Nanobody substitutions against a Bacillaceae N-acetylmuramoyl-L-alanine amidase

Target amidase, possibly a single domain: MNYNTIIIEIHYSAASRGYKKGAFQLRGRKPEYVALQFWKQINKELSYRAELEKVIVEGDQDITQLVKELEIEEWNKSMNDNLPF

Starting nanobody, numbered sequentially along the chain: QVQLQESGGGLVQAGGSLRLSCAASEHYSLIRILGWFRQAPGKEREFVAAILRYGGKTYYADSVKGRFTISRDNAKRTQYLQMSSLKPEDTAVYYCAAWVPSPSGDPYDLEAYWGQGTQVTVSS

In silico complex, binder last:
Amino acid sequence: MNYNTIIIEIHYSAASRGYKKGAFQLRGRKPEYVALQFWKQINKELSYRAELEKVIVEGDQDITQLVKELEIEEWNKSMNDNLPF
Amino acid sequence: QVQLQESGGGLVQAGGSLRLSCAASEHYSLIRILGWFRQAPGKEREFVAAILRYGGKTYYADSVKGRFTISRDNAKRTQYLQMSSLKPEDTAVYYCAAWVPSPSGDPYDLEAYWGQGTQVTVSS
Repeated sequence: MNYNTIIIEIHYSAASRGYKKGAFQLRGRKPEYVALQFWKQINKELSYRAELEKVIVEGDQDITQLVKELEIEEWNKSMNDNLPF
Repeated sequence: QVQLQESGGGLVQAGGSLRLSCAASEHYSLIRILGWFRQAPGKEREFVAAILRYGGKTYYADSVKGRFTISRDNAKRTQYLQMSSLKPEDTAVYYCAAWVPSPSGDPYDLEAYWGQGTQVTVSS
């Protein structure tokens, strides 16, 4: 399983709804971590103005909530050092 | 574009209480930080309170700690400022604020959106 390739689908909304699909080698990482990195790249390309709608692994595993929770934890941790007020 | 609408302002006697509300009508899911600022006549706008949309960590200006409480209800897309032990010095226009990521290359570069303001007047 360490070199298994998985298919990740990410659905998002920005100015319009969008969808991206990619193949990734896990290399011992958890699927939700790999999906978070994929989402972060998509969001960066959209100037951080996109909303994560859905994350599907292997066509049938909905890990949307796991990925959202990871994103929120990372952001909240970092925001303590970057408060705009 | 985030749109914010305050309510709950008014005239109150010193020592009294008021609860301000601020509803977001669009794009609530983009908001990362919710807050309140205030501006008294002839003074610059000043920070009052903020709350992180997720996790709920709160921040207060020293002048309001222990007297004001910020909260939010994500399901109602609304934030609240409970003001207690009000003083004449709290008289100001109170502005609801929301921060969303700006269209830049830095995810921590936030831009602010503001409500129209609600007047709070505390009489002695």

All structures and effects below are model-based predictions that have not been tested experimentally.

1. W99F in CDR3 was evaluated for its effect on binding, and the prediction was favorable. Both rings lay against target P84. The binder also gained contacts from F37 to target F85 and from L52 to target N76, while L30 lost target E51. The smaller ring may have let its neighbors settle closer. This mutant became the parent.

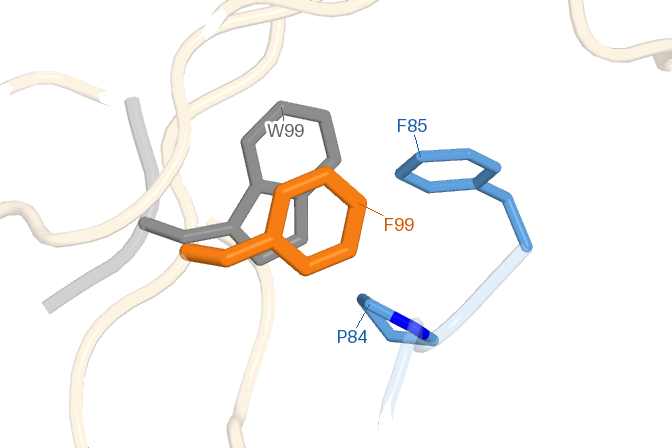
W99F beside target P84 and F85, with the old side chain gray, the new one orange and the target's residues blue. These views use one predicted model apiece and draw its polar contacts as dashes; only those that persist from model to model count as bonds in the text.

2. Introducing I33L+G105F+Y108G greatly increased predicted affinity. The pose shifted, and in CDR1, L33 met target L83 and F85 where isoleucine had met M79, P84 and F85. In CDR3, F105 traded a backbone hydrogen bond to target Y48 for contacts with K40, N43 and R49, while G108 gave up tyrosine's hold on target W75, S78 and N82. Binder H27 gained a hydrogen bond to target E51. No single substitution could be credited, and all three entered the parent.

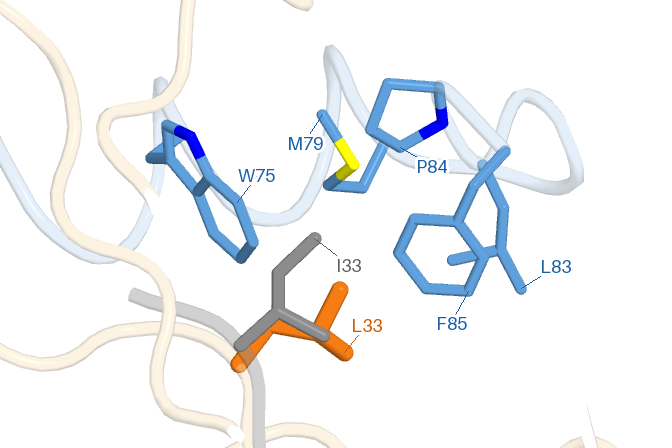
I33L with target W75, M79, L83, P84 and F85.

3. Predicted binding under Y59R in CDR2 was preserved. Arginine kept tyrosine's contact with target L83, plausibly through its aliphatic stem, and added a hydrogen bond to the target's F85 backbone. That brought no clear gain, so Y59 stayed.

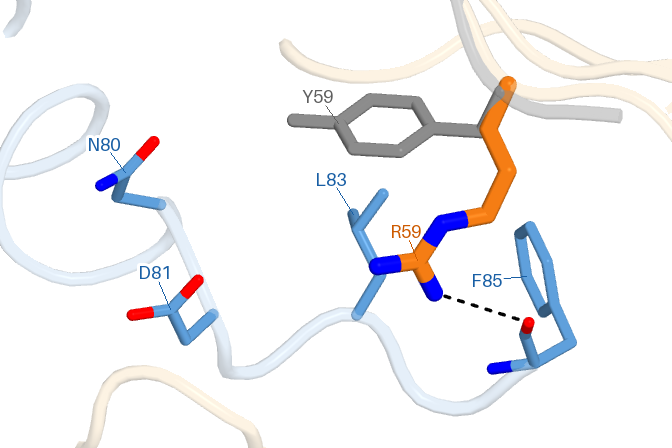
Y59R with target N80, D81, L83 and F85.

4. For S104D in CDR3, the computed call was unfavorable. Serine had only grazed target K44, and aspartate made no lasting contact, let alone a salt bridge. An unpaired charge near the interface may have carried a desolvation cost. The parent was kept.

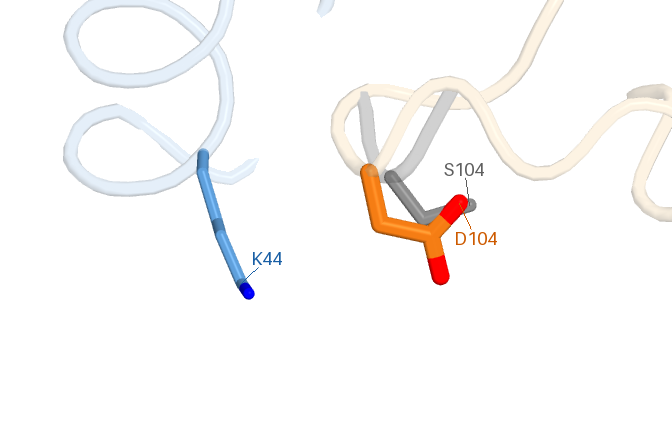
S104D and target K44.

5. Introducing H27L into CDR1 sharply decreased predicted affinity. Histidine had hydrogen-bonded to target E51, which leucine cannot do, so this carboxylate probably needed a polar partner. Binder V100 and P103 also lost target R49 and S47, respectively. A new salt bridge from binder E111 to target R49 did not rescue the mutant, and it was dropped.

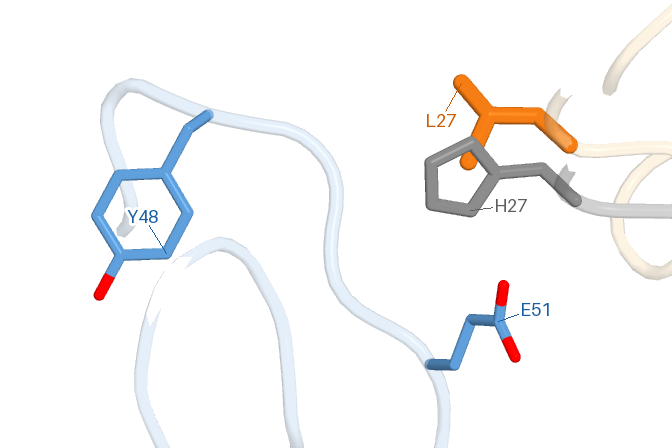
H27L with target Y48 and E51.

6. Modelled binding under Y59V+V100G+P107Y was impaired. V59 still reached target L83, but in CDR3, G100 lost valine's contact with target R49. Y107 kept proline's contact with target S78, added E74 and W75, and hydrogen-bonded to E71. The lost valine contact or a looser loop may have outweighed these additions, though the effects could not be separated. None was kept.

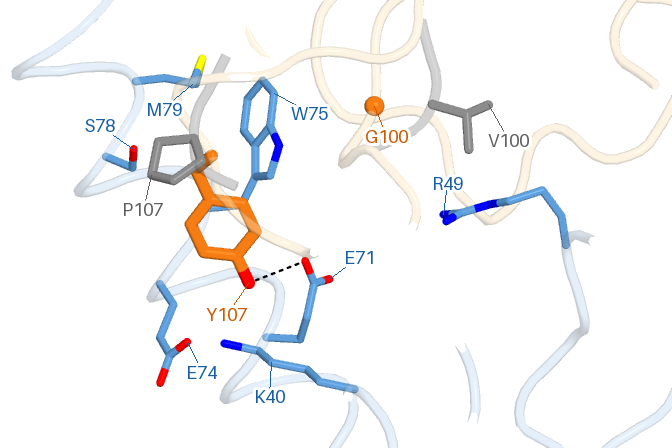
P107Y and V100G near target R49, E71, E74, W75 and S78.

7. The prediction for L52F in CDR2 was neutral. Leucine had rested against target W75, and the larger ring also reached N76 and M79. Meanwhile, binder K57 exchanged its salt bridge with target D81 for a hydrogen bond to N80. Covering more surface gave no net benefit, and L52 stayed.

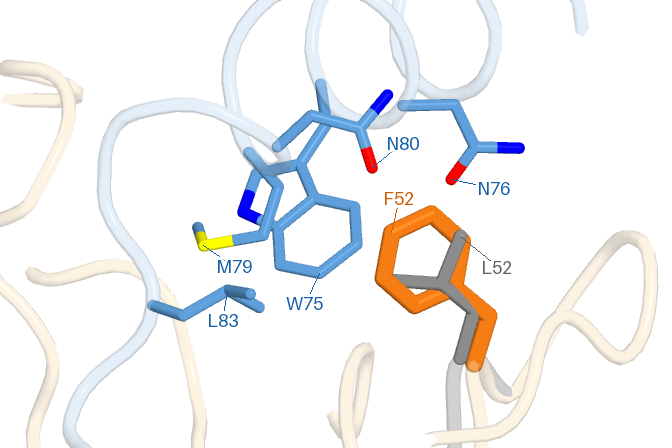
L52F with target W75, N76 and M79.

8. Introducing Y59I+F99M+P101L greatly lowered expected affinity, and the binder could not be placed reliably. In the parent, Y59 had contacted target L83 and F99 target F85, while P101 had leaned on target W75 and made a backbone hydrogen bond to R49. Losing two aromatic rings and a loop-stiffening proline may have been too much, but the blame could not be assigned. The mutant was discarded.

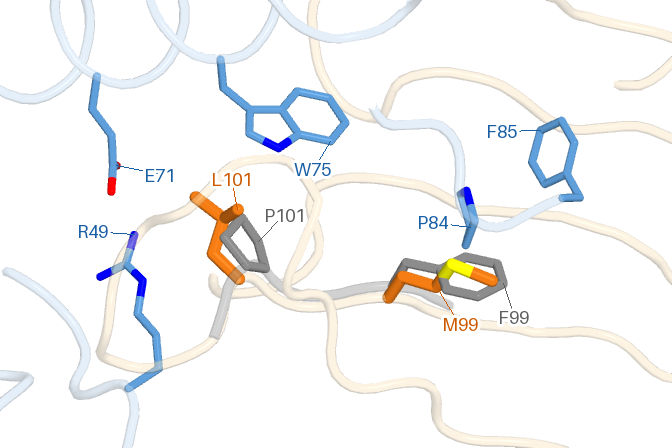
P101L and F99M near target R49, W75, P84 and F85.

9. Under Y54H in CDR2, predicted binding held steady. Histidine reproduced both the contact with target I72 and the backbone hydrogen bond to N76, suggesting that tyrosine's hydroxyl mattered little. The parent kept Y54.

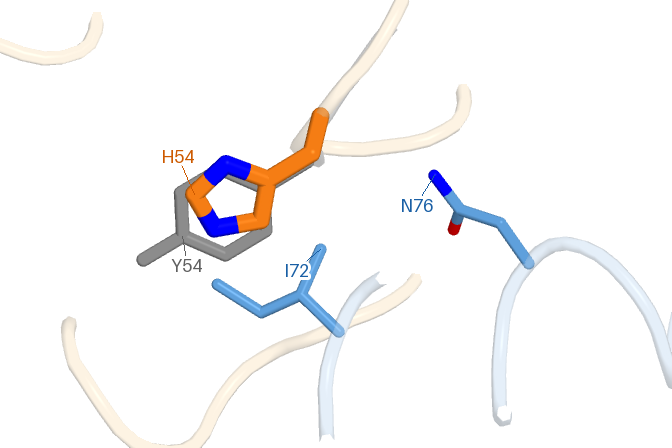
Y54H with target I72 and N76.

10. R32I+Y59V+P103T drew a strongly unfavorable prediction. In CDR1, I32 still met target W75 and removed a like-charge approach to target R49, but lost arginine's salt bridge with target E71. V59 kept target L83, and in CDR3, T103 kept proline's contacts with target N43, S47, Y48 and R49. The missing salt bridge was one plausible cause, alongside lost loop rigidity and binder V100 slipping off target R49. The parent stood.

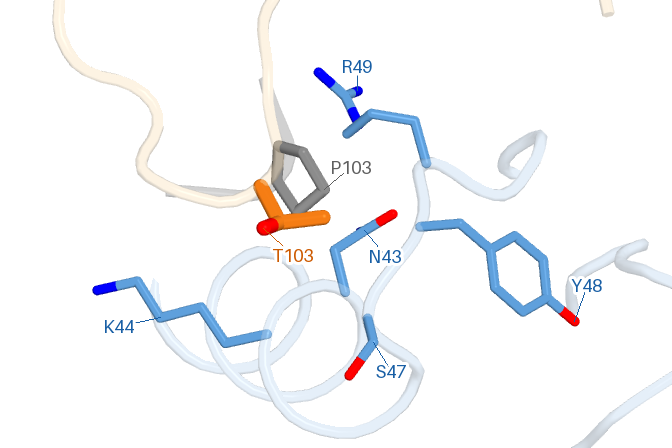
P103T with target N43, S47, Y48 and R49.

11. Introducing L33D into CDR1 cut predicted affinity drastically and left no trustworthy model of the complex. Leucine had nestled against target L83 and F85. A carboxylate there would probably have to shed water with no charged partner to compensate. L33 was retained.

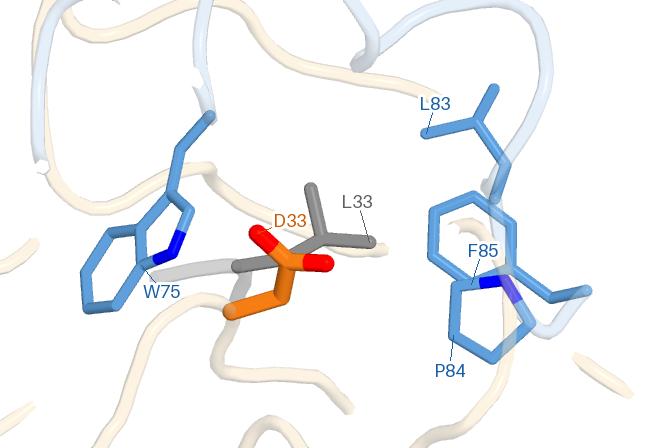
L33D with target W75, L83, P84 and F85.

12. Computed binding under A50W in CDR2 was impaired. Alanine had just brushed target F85, whereas tryptophan pressed against both L83 and F85, and binder K57 lost its salt bridge with target D81. The indole suited the patch chemically but may have crowded it, so A50 stayed.

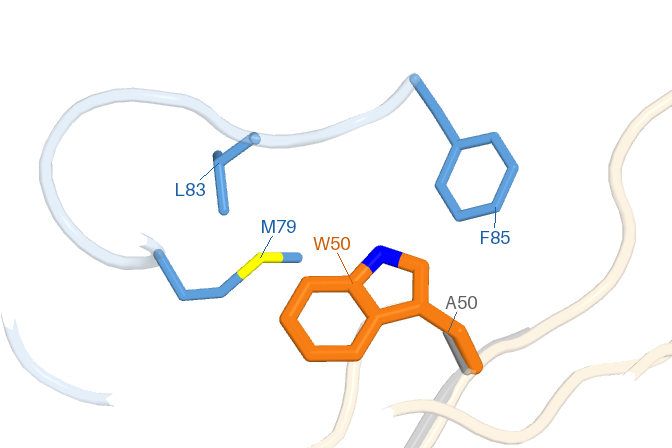
A50W with target M79, L83 and F85.

13. For V100A in CDR3, the modelled call was strongly unfavorable. Like glycine in mutant 6, alanine lost target R49 and only skimmed W75. The hydrogen bond from binder H27 to target E51 disappeared too. Valine's branched side chain probably supported the target's arginine and steadied the nearby interface, and it was retained.

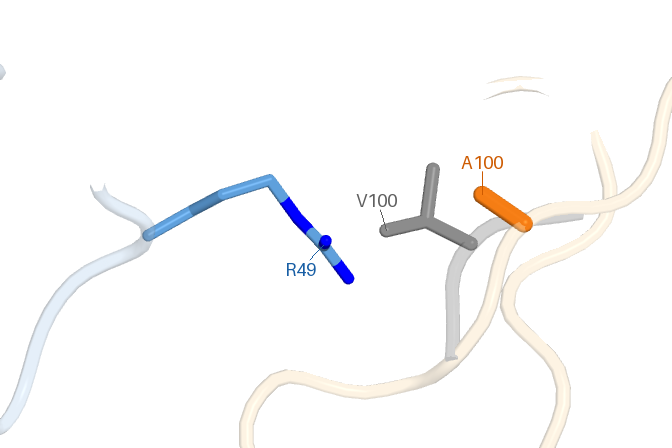
V100A and target R49.

14. Introducing R53K into CDR2 increased predicted affinity. Neither arginine nor lysine made a persistent contact with the target, and both carry a positive charge, so the contacts did not explain the gain. This mutant became the parent.

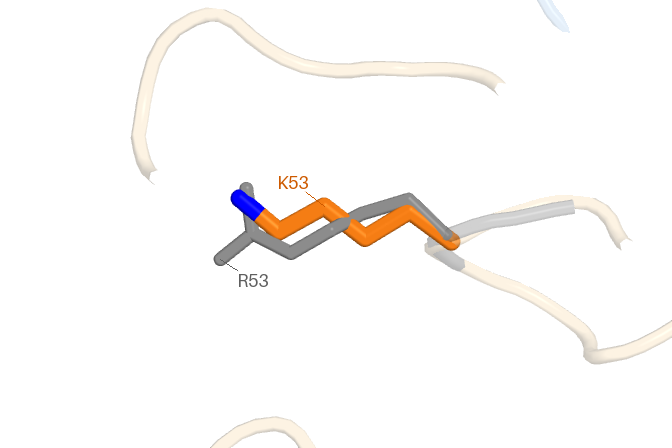
R53K, with no target residue close enough to be drawn.

15. Predicted binding under F105P in CDR3 was severely impaired. Phenylalanine had lain against target K40, N43 and R49, whose long basic side chains suit an aromatic face. Proline lost all of this and may also have bent the loop. Binder P107 gained a backbone hydrogen bond to target W75, but it did not compensate, and F105 stayed.

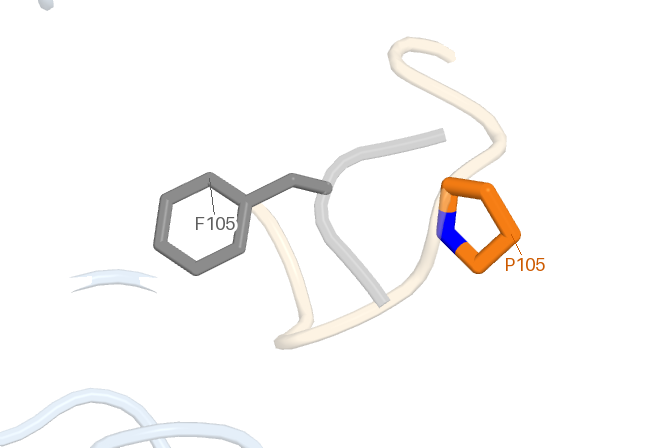
F105P, with the old binder laid onto the new pose and no target residue close enough to be drawn.

16. Y59A+V100I+L110Y was predicted to be highly unfavorable. A59 lost target L83, while I100 maintained the contact with target R49. In CDR3, Y110 kept target W75 but lost leucine's contact with P84. A weaker hydrophobic grip on the target's tail was a likely cause, though no substitution was isolated. None was carried forward.

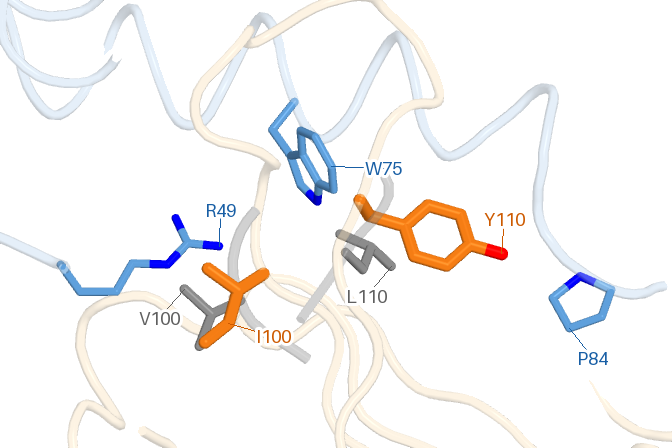
L110Y and V100I with target R49, W75 and P84.

17. Introducing L52I into CDR2 left expected affinity essentially unchanged. The side chain's contact moved from target W75 to M79, one nonpolar partner for another. Together with L52F, this suggested a position tolerant of different hydrophobic shapes. The parent kept L52.

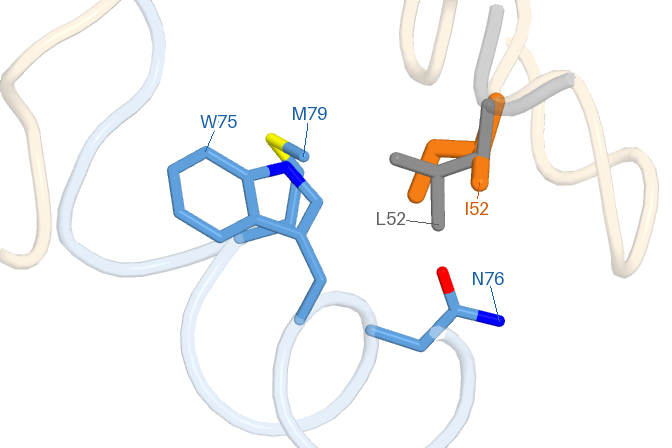
L52I with target W75, N76 and M79.

18. Modelled binding under E111L in CDR3 was preserved. Glutamate had no consistent target partner in the parent, and leucine came only marginally within reach of target R49. Binder F105 picked up target E71, with no net gain. The charge seemed dispensable in this pose, and the parent was unchanged.

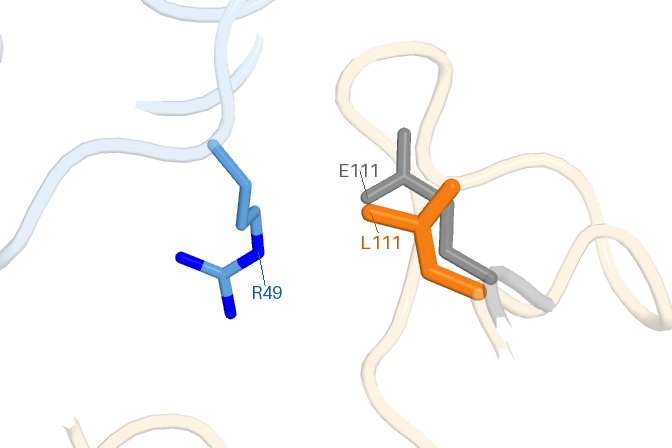
E111L and target R49.

The best design was mutant 14, which carried I33L+R53K+W99F+G105F+Y108G. It was predicted to bind far better than the starting nanobody, with a confidently modelled interface.

Final sequence: QVQLQESGGGLVQAGGSLRLSCAASEHYSLIRLLGWFRQAPGKEREFVAAILKYGGKTYYADSVKGRFTISRDNAKRTQYLQMSSLKPEDTAVYYCAAFVPSPSFDPGDLEAYWGQGTQVTVSS

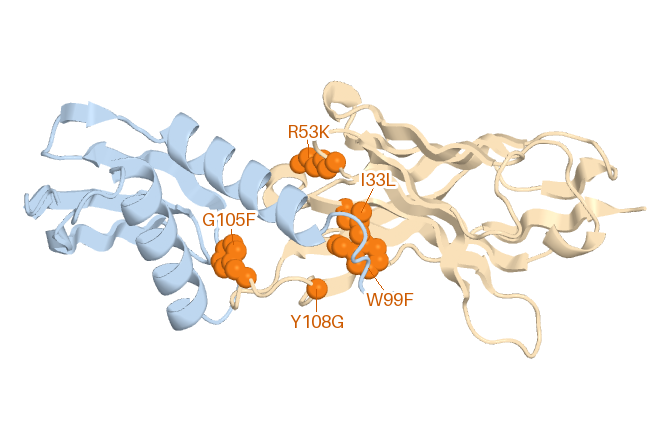
The final complex, with the target pale blue, the binder pale orange and side chains that differ from the start shown as orange spheres.

Overall, the predictions favored a nonpolar cradle for the target's L83, P84 and F85 tail, formed by binder L33, F37, F47, Y59, F99 and L110, with a small residue at 50. Around target R49 and the K40/N43 helix, they favored a branched hydrophobic side chain at binder position 100 and an aromatic ring at 105. They also favored a hydrogen-bonding partner for target E51 at binder position 27. Binder R32, paired with target E71, and prolines 101 and 103 looked worth keeping, although they were changed only in combinations.

There was latitude at binder positions 52 (F or I), 54 (H), 59 (R) and 111 (L), while lysine was preferred at 53 for no visible reason. The substitutions to avoid were aspartate at 33 or 104, leucine at 27, tryptophan at 50, a smaller side chain at 100 and proline at 105. Extra contacts alone did not reliably improve predicted binding.